Editing a nanobody against a BPSL0067 family protein

The target is a BPSL0067 family protein from Oxalobacteraceae: MPHVYKEARQLAGHELVGSGDCVELIKAFAPGLKGVTTLAWRPGEHVVDVAHSLPVGTAIATFEDGQYPQHRTGQHAALFISSAGSGIWVMDQWKNDPKKPVVSLRHIRRQGKHLDGKWRDPSNNAEAFSVIE

The starting binder is a 120-residue nanobody: QVQLVESGGGLVQPGGSLRLSCAASGFTLSDYVVSWVRQAPGEGFEWVSSILPDGYVLDGDSAKGRFTTSRDDAKNTLYLQMSNLQPEDTGVYYCATSTEWTGIGGMDSWGQGTQVTVSS

Structure prediction before any mutation:
């Protein structure tokens, strides 16, 4: 079941939630994900395939092998806003980024895959995102 | 070549109206967050409003109730309809685009600006 925060556009400029980690924004605002460990997140539809019909505020994340990764870097979660250009616009936050001191909109372009079939730079690659279910 | 060109500024009496335009060339405005920002003489920049790629408009305090922001995708042009102008609205008005928008900051490309002067 997708999780949609209908007021996602209004979050631009909001103070960082919790420690500023990307998942804390999702857990604070996406209905049904509050108090849910990221280990319980499951990938739904691939965002770029359904972006034209995806509701504003749908919680999305990068998944590897059906799970939200627990790497040092390279995973991300956000609220979907729109598709435009060669990518998607999201509302997200990012801990320890001086260019992103608040919750803010950003454009994430498509970057494709490496030769081994893994997504290039998943946190900054529109093609790496799936709906959180 | 990427370009933003503002126009429509001028001298107006208090209570008057102006419509500013920002014509974009070399790129598609609806791919970006596009903003109106103004600067009064001797002051810093003040965010006026923004339009998101999907057409949703966010207004700053100075715009609420008096200014309307819109985008004509066919003409690739952003508009600011200003009404009930007061002397404190005097300044240079810029349009700017962002790929990372934080509210008041994060503008990547700017036009040259158009002067609005409100005086009796």
């Amino acid at each position: 079941m997708p999780h949609v925060y209908k007021e996602a556009r209004q979050l631009a400029g909001h103070e960082l939630v919790g420690s500023g980690d990307c998942v804390e924004l999702i857990k604070a605002f996406a209905p049904g994900l509050k108090g849910v460990t990221t280990l319980a997140w499951r990938p739904g539809e691939h965002v770029v395939d359904v972006a034209h019909s995806l509701p504003v505020g749908t919680a999305i994340a990068t998944f590897e092998d059906g799970q939200y990764p627990q790497h040092r870097t390279g995973q991300h979660a956000a609220l979907f806003i729109s598709s435009a250009g060669s990518g998607i616009w999201v509302m997200d936050q990012w801990k320890n980024d001086p260019k992103k001191p608040v919750v803010s909109l950003r454009h994430i372009r498509r970057q494709g895959k490496h030769l081994d079939g893994k997504w290039r730079d998943p946190s900054n690659n529109a093609e790496a995102f799936s709906v959180i279910e | 070549q990427v370009q933003l060109v503002e126009s429509g500024g001028g001298l107006v009496q208090p209570g008057g109206s102006l419509r500013l335009s920002c014509a974009a060339s070399g790129f598609t405005l609806s791919d970006y967050v596009v903003s109106w920002v103004r600067q009064a003489p001797g002051e810093g920049f003040e965010w006026v409003s923004s339009i998101l790629p999907d057409g949703y408009v966010l207004d700053g305090d100075s715009a609420k109730g008096r200014f309307t922001t819109s985008r004509d995708d066919a003409k690739n042009t952003l508009y600011l309809q200003m009404s009930n102008l007061q002397p404190e609205d005097t300044g240079v008005y810029y349009c700017a685009t962002s790929t990372e928008w934080t509210g008041i900051g994060g503008m990547d490309s700017w036009g040259q600006g158009t002067q609005v002067t409100v005086s009796s």

All structures and binding effects here come from computation rather than experiment. Residues are numbered sequentially along each chain, not by an antibody scheme.

The site is mostly strands and loops, with a helix contributing target Arg9 and Gln10. The nanobody's CDR1 loop sits by target Gly85 and Trp89, while CDR2 gathers around Arg9. CDR3 runs along the strand carrying target Leu105 and His107, bonding backbone to backbone. Each mutant is compared with the parent, meaning the best design so far.

1. Changing binder Pro53 to Tyr, Ser98 to Tyr and Thr99 to Gln makes predicted affinity fall sharply. In the parent, Pro53 rests against target Trp89, Ser98 grazes the same residue, and Thr99 shares a backbone hydrogen bond with target His107. Two new aromatic rings may crowd Trp89, but the mutant cannot be placed reliably and no single edit can be blamed.

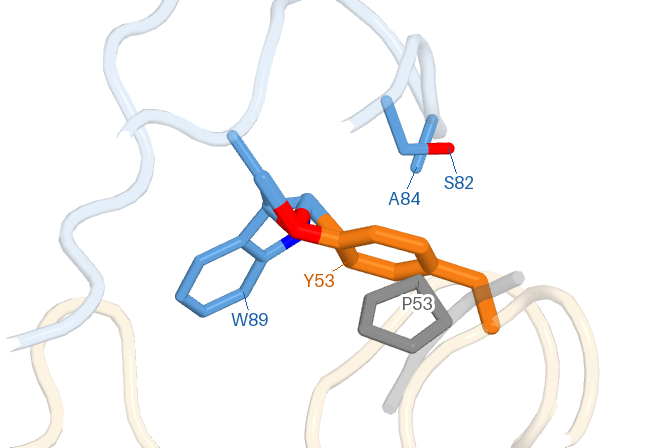
Binder Pro53 to Tyr, with the old side chain gray, the new one orange, and target Ser82, Ala84 and Trp89 blue. Each close-up shows one of several predicted models, with close polar atoms joined by dashes; the text goes by what most predictions agree on, which may be fewer bonds.

2. With binder Gly105 to Ser, the modelled interaction gets weaker. Neither residue holds a lasting contact with the target, so contacts do not explain the result. Glycine permits backbone shapes that other residues resist, and CDR3 may need that freedom here.

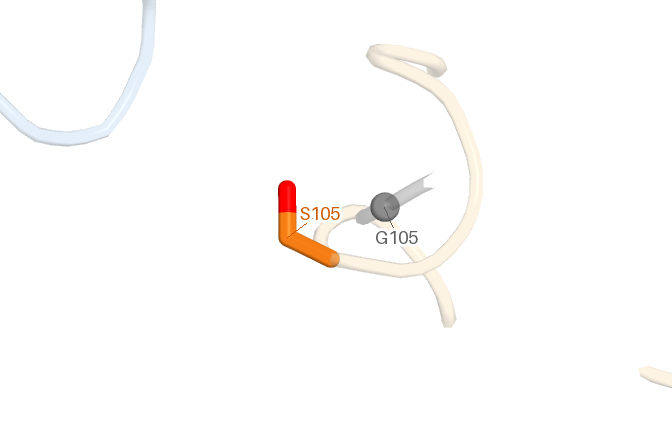
Binder Gly105 to Ser, with no target residue near enough to show.

3. The mutant combining binder Asp31 to Val and Tyr56 to Phe underperforms in silico. The parent's Asp31 hydrogen-bonds to the backbone of target Gly85, and its Tyr56 to target Gln10. Both replacements lack polar side-chain groups, which could account for the loss, though the new binding geometry is uncertain.

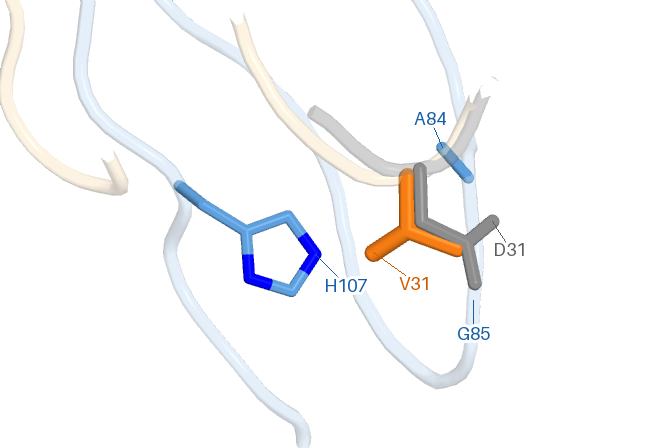
Binder Asp31 to Val beside target Ala84, Gly85 and His107.

4. Binder Leu52 to Asn and Tyr56 to Gly are together expected to hurt badly. Both original CDR2 side chains lie against target Arg9, and Leu52 also meets target Leu105. No dependable arrangement emerges for the mutant, but the edits plausibly strip away the nonpolar surface that cradles the arginine's long side chain.

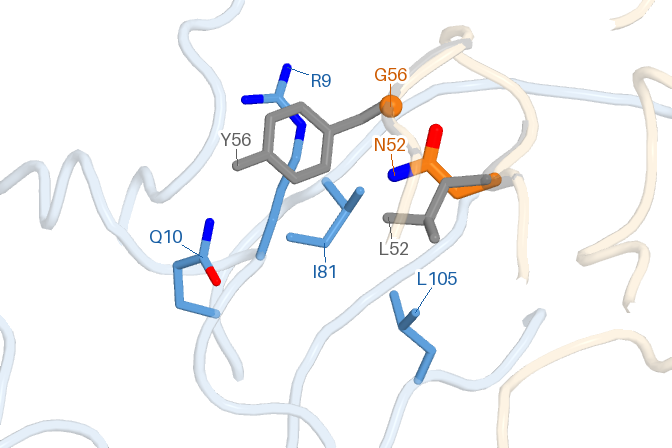
Binder Leu52 to Asn and Tyr56 to Gly, overlaid on the parent's pose, with target Arg9, Gln10, Ile81 and Leu105.

5. Predicted affinity falls steeply with the single binder edit Trp101 to Val. The tryptophan touches target Ala12 and Leu105, and its backbone hydrogen-bonds to that of Leu105. Valine is also hydrophobic but probably too short to span this patch. Where the mutant would sit is unclear.

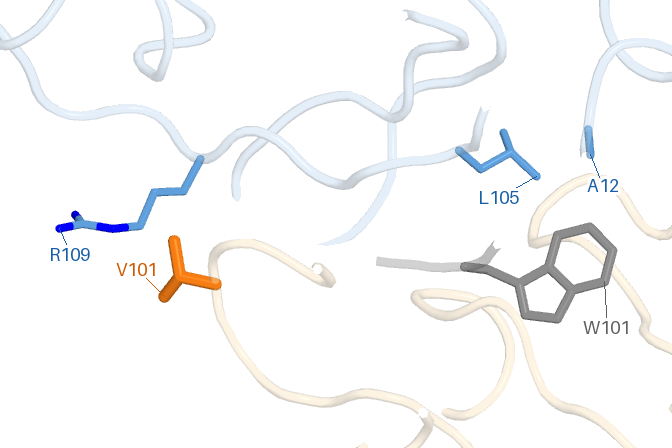
Binder Trp101 to Val, overlaid on the parent's pose, near target Ala12, Leu105 and Arg109.

6. Combining binder Leu52 to Gly, Tyr56 to Pro and Glu100 to Tyr makes the modelled interaction much weaker. The first two edits remove side chains that lean on target Arg9, and the third removes the charge behind a salt bridge to target Lys100. With both CDR2 and CDR3 altered and no trustworthy complex, the causes cannot be separated.

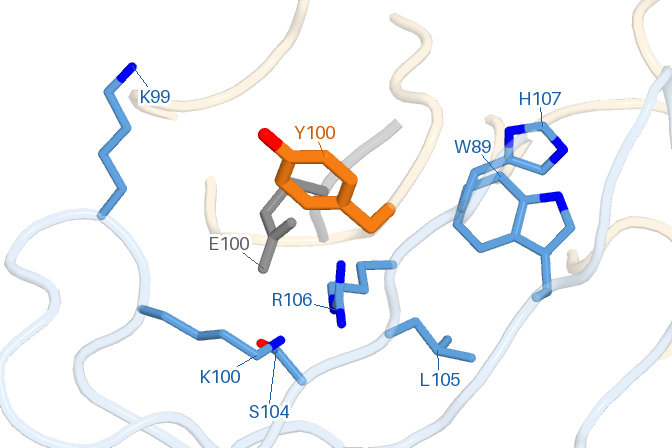
Binder Glu100 to Tyr, overlaid on the parent's pose, near target Lys99, Lys100 and Arg106.

7. A mutant carrying binder Thr28 to Ala, Leu52 to Phe and Ser98 to Asp underperforms heavily in silico. Thr28 has no stable target contact, whereas Leu52 fits against target Arg9 and Leu105, and Ser98 skims target Trp89. A bulky ring or a new charge may fit poorly in those spots, though the mutant's placement is too uncertain to tell.

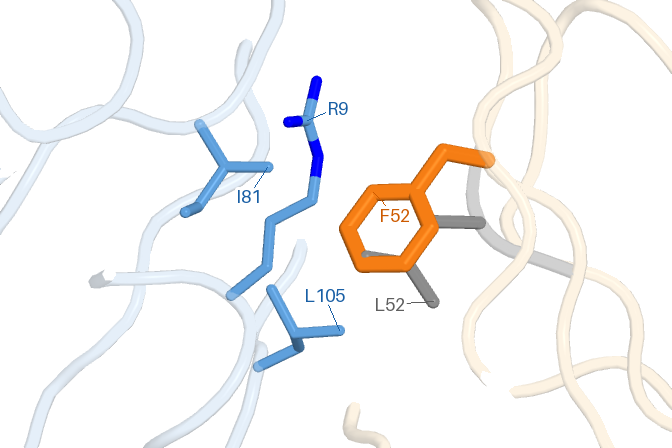
Binder Leu52 to Phe beside target Arg9, Ile81 and Leu105.

8. On its own, binder Thr99 to Val is expected to hurt. The parent's hydrogen bond to target His107 uses backbone atoms that valine also has, so that contact offers no direct explanation, and the mutant's own contacts are unresolved. Since the side chains are similar in shape, threonine's hydroxyl may help a branched residue fit this loop.

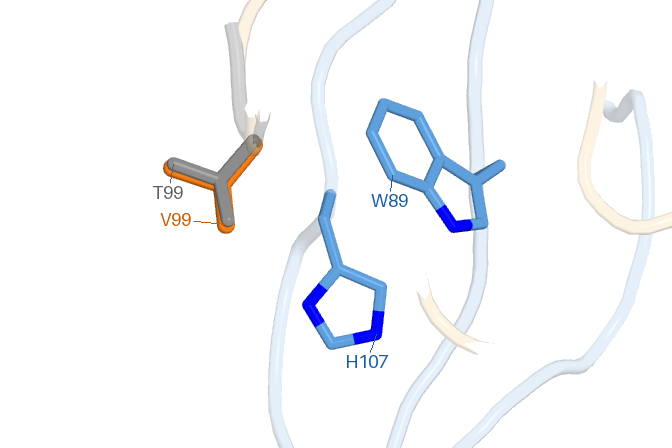
Binder Thr99 to Val near target Trp89 and His107.

9. After binder Tyr32 to Leu and Asp54 to Gln, predicted affinity falls a long way. Tyr32 only brushes target Trp89, but Asp54 forms a salt bridge with target Arg9 that neutral glutamine cannot reproduce. That loss is a likely contributor, although Tyr32 could also support CDR1, and the mutant has no reliable bound model.

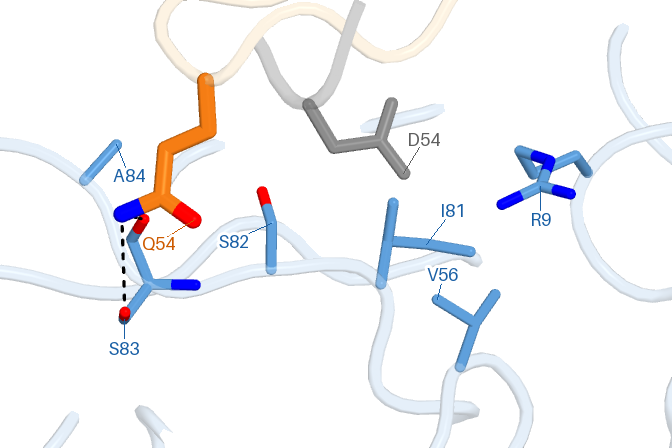
Binder Asp54 to Gln with target Arg9, Val56, Ile81 and neighboring residues.

10. Changing binder Thr99 to Tyr, Glu100 to Ile and Trp101 to Met makes the modelled interaction stronger, and this mutant replaces the starting design as parent. Tyr99 lies against target His107, Ile100 trades the salt bridge for nonpolar contact with target Lys100, and Met101 still reaches target Ala12 and Leu105. Binder Pro53 also picks up target Ala84. The backbone bonds at binder positions 99 and 101 drop out, so the added packing may outweigh them, but no edit earns the credit alone.

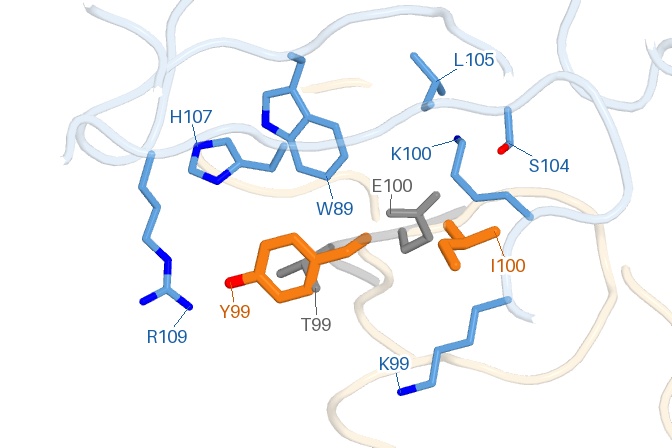
Binder Glu100 to Ile and Thr99 to Tyr near target Trp89, Lys99, Lys100 and His107.

11. Binder Ser30 to Asn, Val33 to Asp and Tyr56 to Pro send predicted affinity far below the new parent's. Ser30 is peripheral, but Val33 presses on target Trp89 and Tyr56 engages target Arg9 and Gln10. Burying a charge against tryptophan and losing the tyrosine could both be costly, although the mutant's geometry remains unsettled.

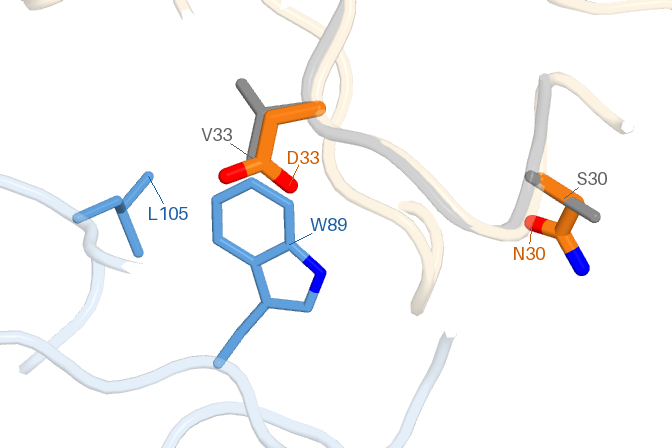
Binder Val33 to Asp and Ser30 to Asn, overlaid on the parent's pose, with target Trp89 and Leu105.

12. The mutant with binder Met101 to Trp outperforms the parent in silico and is carried forward. Tryptophan keeps the contacts with target Ala12 and Leu105 and restores the backbone bond to Leu105, while binder Thr102 gains one to target Gly13. The large, rigid ring may seat the loop better. This suggests that mutant 10 advanced despite its methionine.

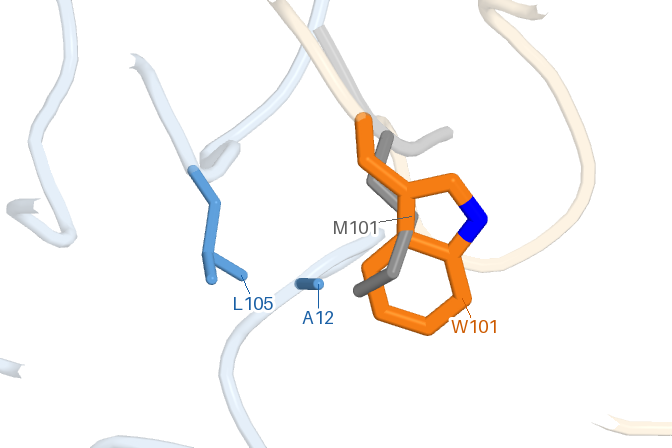
Binder Met101 to Trp beside target Ala12 and Leu105.

13. The modelled interaction gets weaker with binder Leu52 to Met and Tyr99 to Met. Met52 still touches target Arg9 and Leu105. Met99 keeps both the packing and the backbone bond that Tyr99 now makes with target His107. These unchanged contacts leave the drop unexplained, though two flexible methionines may cost more to hold in place.

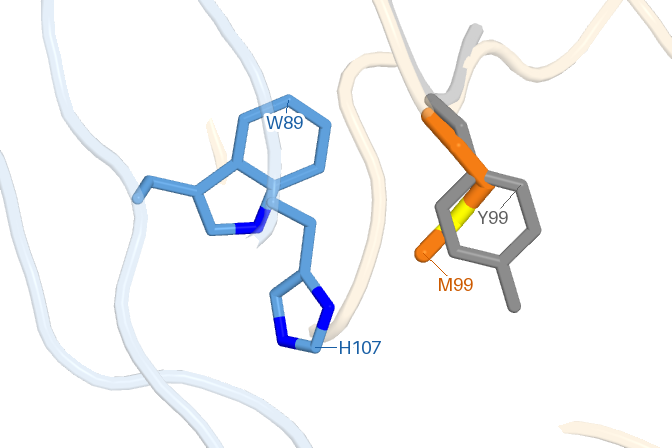
Binder Tyr99 to Met near target Trp89 and His107.

14. Together, binder Leu58 to Glu, Ile100 to Trp and Trp101 to Val are expected to hurt severely. In the parent, Leu58 lies at the fringe of target Arg9 and Gln10, Ile100 touches target Lys99, and Trp101 covers target Ala12 and Leu105. The mutant yields no convincing complex. Val101 is the natural suspect after mutant 5, but the other edits may contribute.

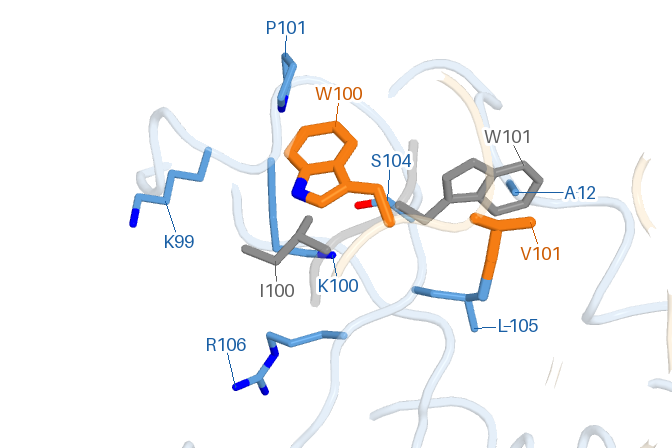
Binder Ile100 to Trp and Trp101 to Val near target Ala12, Lys99, Lys100 and Leu105.

15. With binder Tyr99 to Thr and Thr102 to Pro, predicted affinity rises, and both edits are kept. Thr99 retains the backbone bond to target His107. Pro102 loses the one to target Gly13, but nestles against target Ala12, Gly13 and Ser104, and its backbone accepts a hydrogen bond from Ser104. Binder Ile104 gains a backbone bond to target Lys99 and contact with target Pro101. Proline may stiffen CDR3 in a useful shape, though its effect is not isolated.

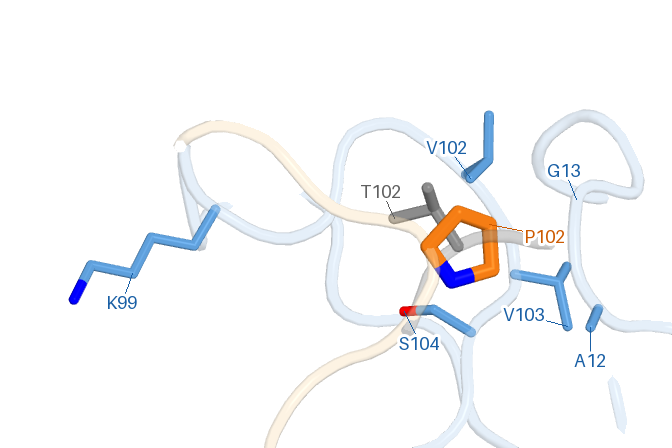
Binder Thr102 to Pro near target Ala12, Gly13, Val102 and Ser104.

16. Binder Leu52 to Ile, Ile100 to Leu and Ile104 to Val strengthen the modelled interaction, giving a new parent. Ile52 keeps target Arg9 and Leu105 as neighbors. Leu100 reaches target Arg106 as well as Lys99 and Lys100, and Val104 adds packing against Lys99. Binder Pro102 loses its hydrogen bond to target Ser104. All three edits preserve hydrophobic character, so their joint benefit probably comes from shape.

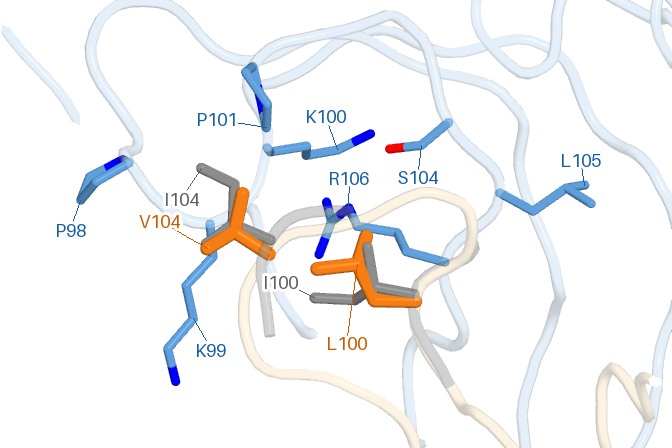
Binder Ile100 to Leu and Ile104 to Val near target Lys99, Lys100, Pro101 and Arg106.

17. Changing binder Leu100 to Glu makes predicted affinity fall sharply, so the parent stands. Glutamate touches target Arg106 but loses Lys99 and Lys100, and the starting design's salt bridge does not return. Binder Val104 also loses its backbone bond to target Lys99, and binder Ile52 its contact with target Leu105. Lysine and arginine have long hydrocarbon stems, and in this version of the loop, covering them seems more valuable than offering an opposite charge.

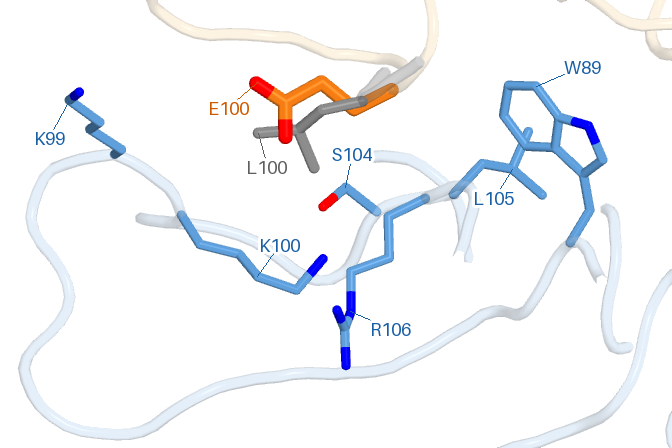
Binder Leu100 to Glu near target Lys99, Lys100 and Arg106.

The best design overall is mutant 16, which far outperforms the start in silico. Its net edits are Leu52 to Ile, Glu100 to Leu, Thr102 to Pro and Ile104 to Val.

Its sequence is: QVQLVESGGGLVQPGGSLRLSCAASGFTLSDYVVSWVRQAPGEGFEWVSSIIPDGYVLDGDSAKGRFTTSRDDAKNTLYLQMSNLQPEDTGVYYCATSTLWPGVGGMDSWGQGTQVTVSS

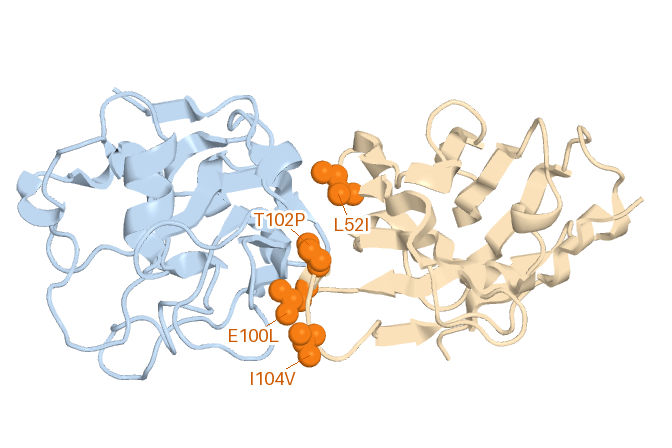
The whole final complex, with the target pale blue, the binder pale orange and side chains that differ from the start as orange spheres.

Against this target, the predictions favor a CDR3 whose backbone bonds to target His107, Leu105 and Lys99 through binder positions 99, 101 and 104. The clearest side-chain preferences are tryptophan at binder 101, over methionine or valine, and nonpolar leucine at 100, over glutamate, despite the positive charges nearby. Proline at 102 and valine at 104 belong to favored combinations. Position 99 accommodates threonine or tyrosine, while valine there and serine in place of binder Gly105 are each expected to hurt.

Elsewhere, the evidence comes from grouped edits and is less specific. The predictions favor keeping binder Asp31 bonded to target Gly85, and compact, nonpolar Val33 and Pro53 against target Trp89. Around target Arg9, they favor leucine or isoleucine at binder 52, a negative charge at 54, and tyrosine at 56, which also bonds to target Gln10. They argue against stripping those side chains away from Arg9, or adding bulk or charge at binder positions 33, 53 and 98 beside target Trp89.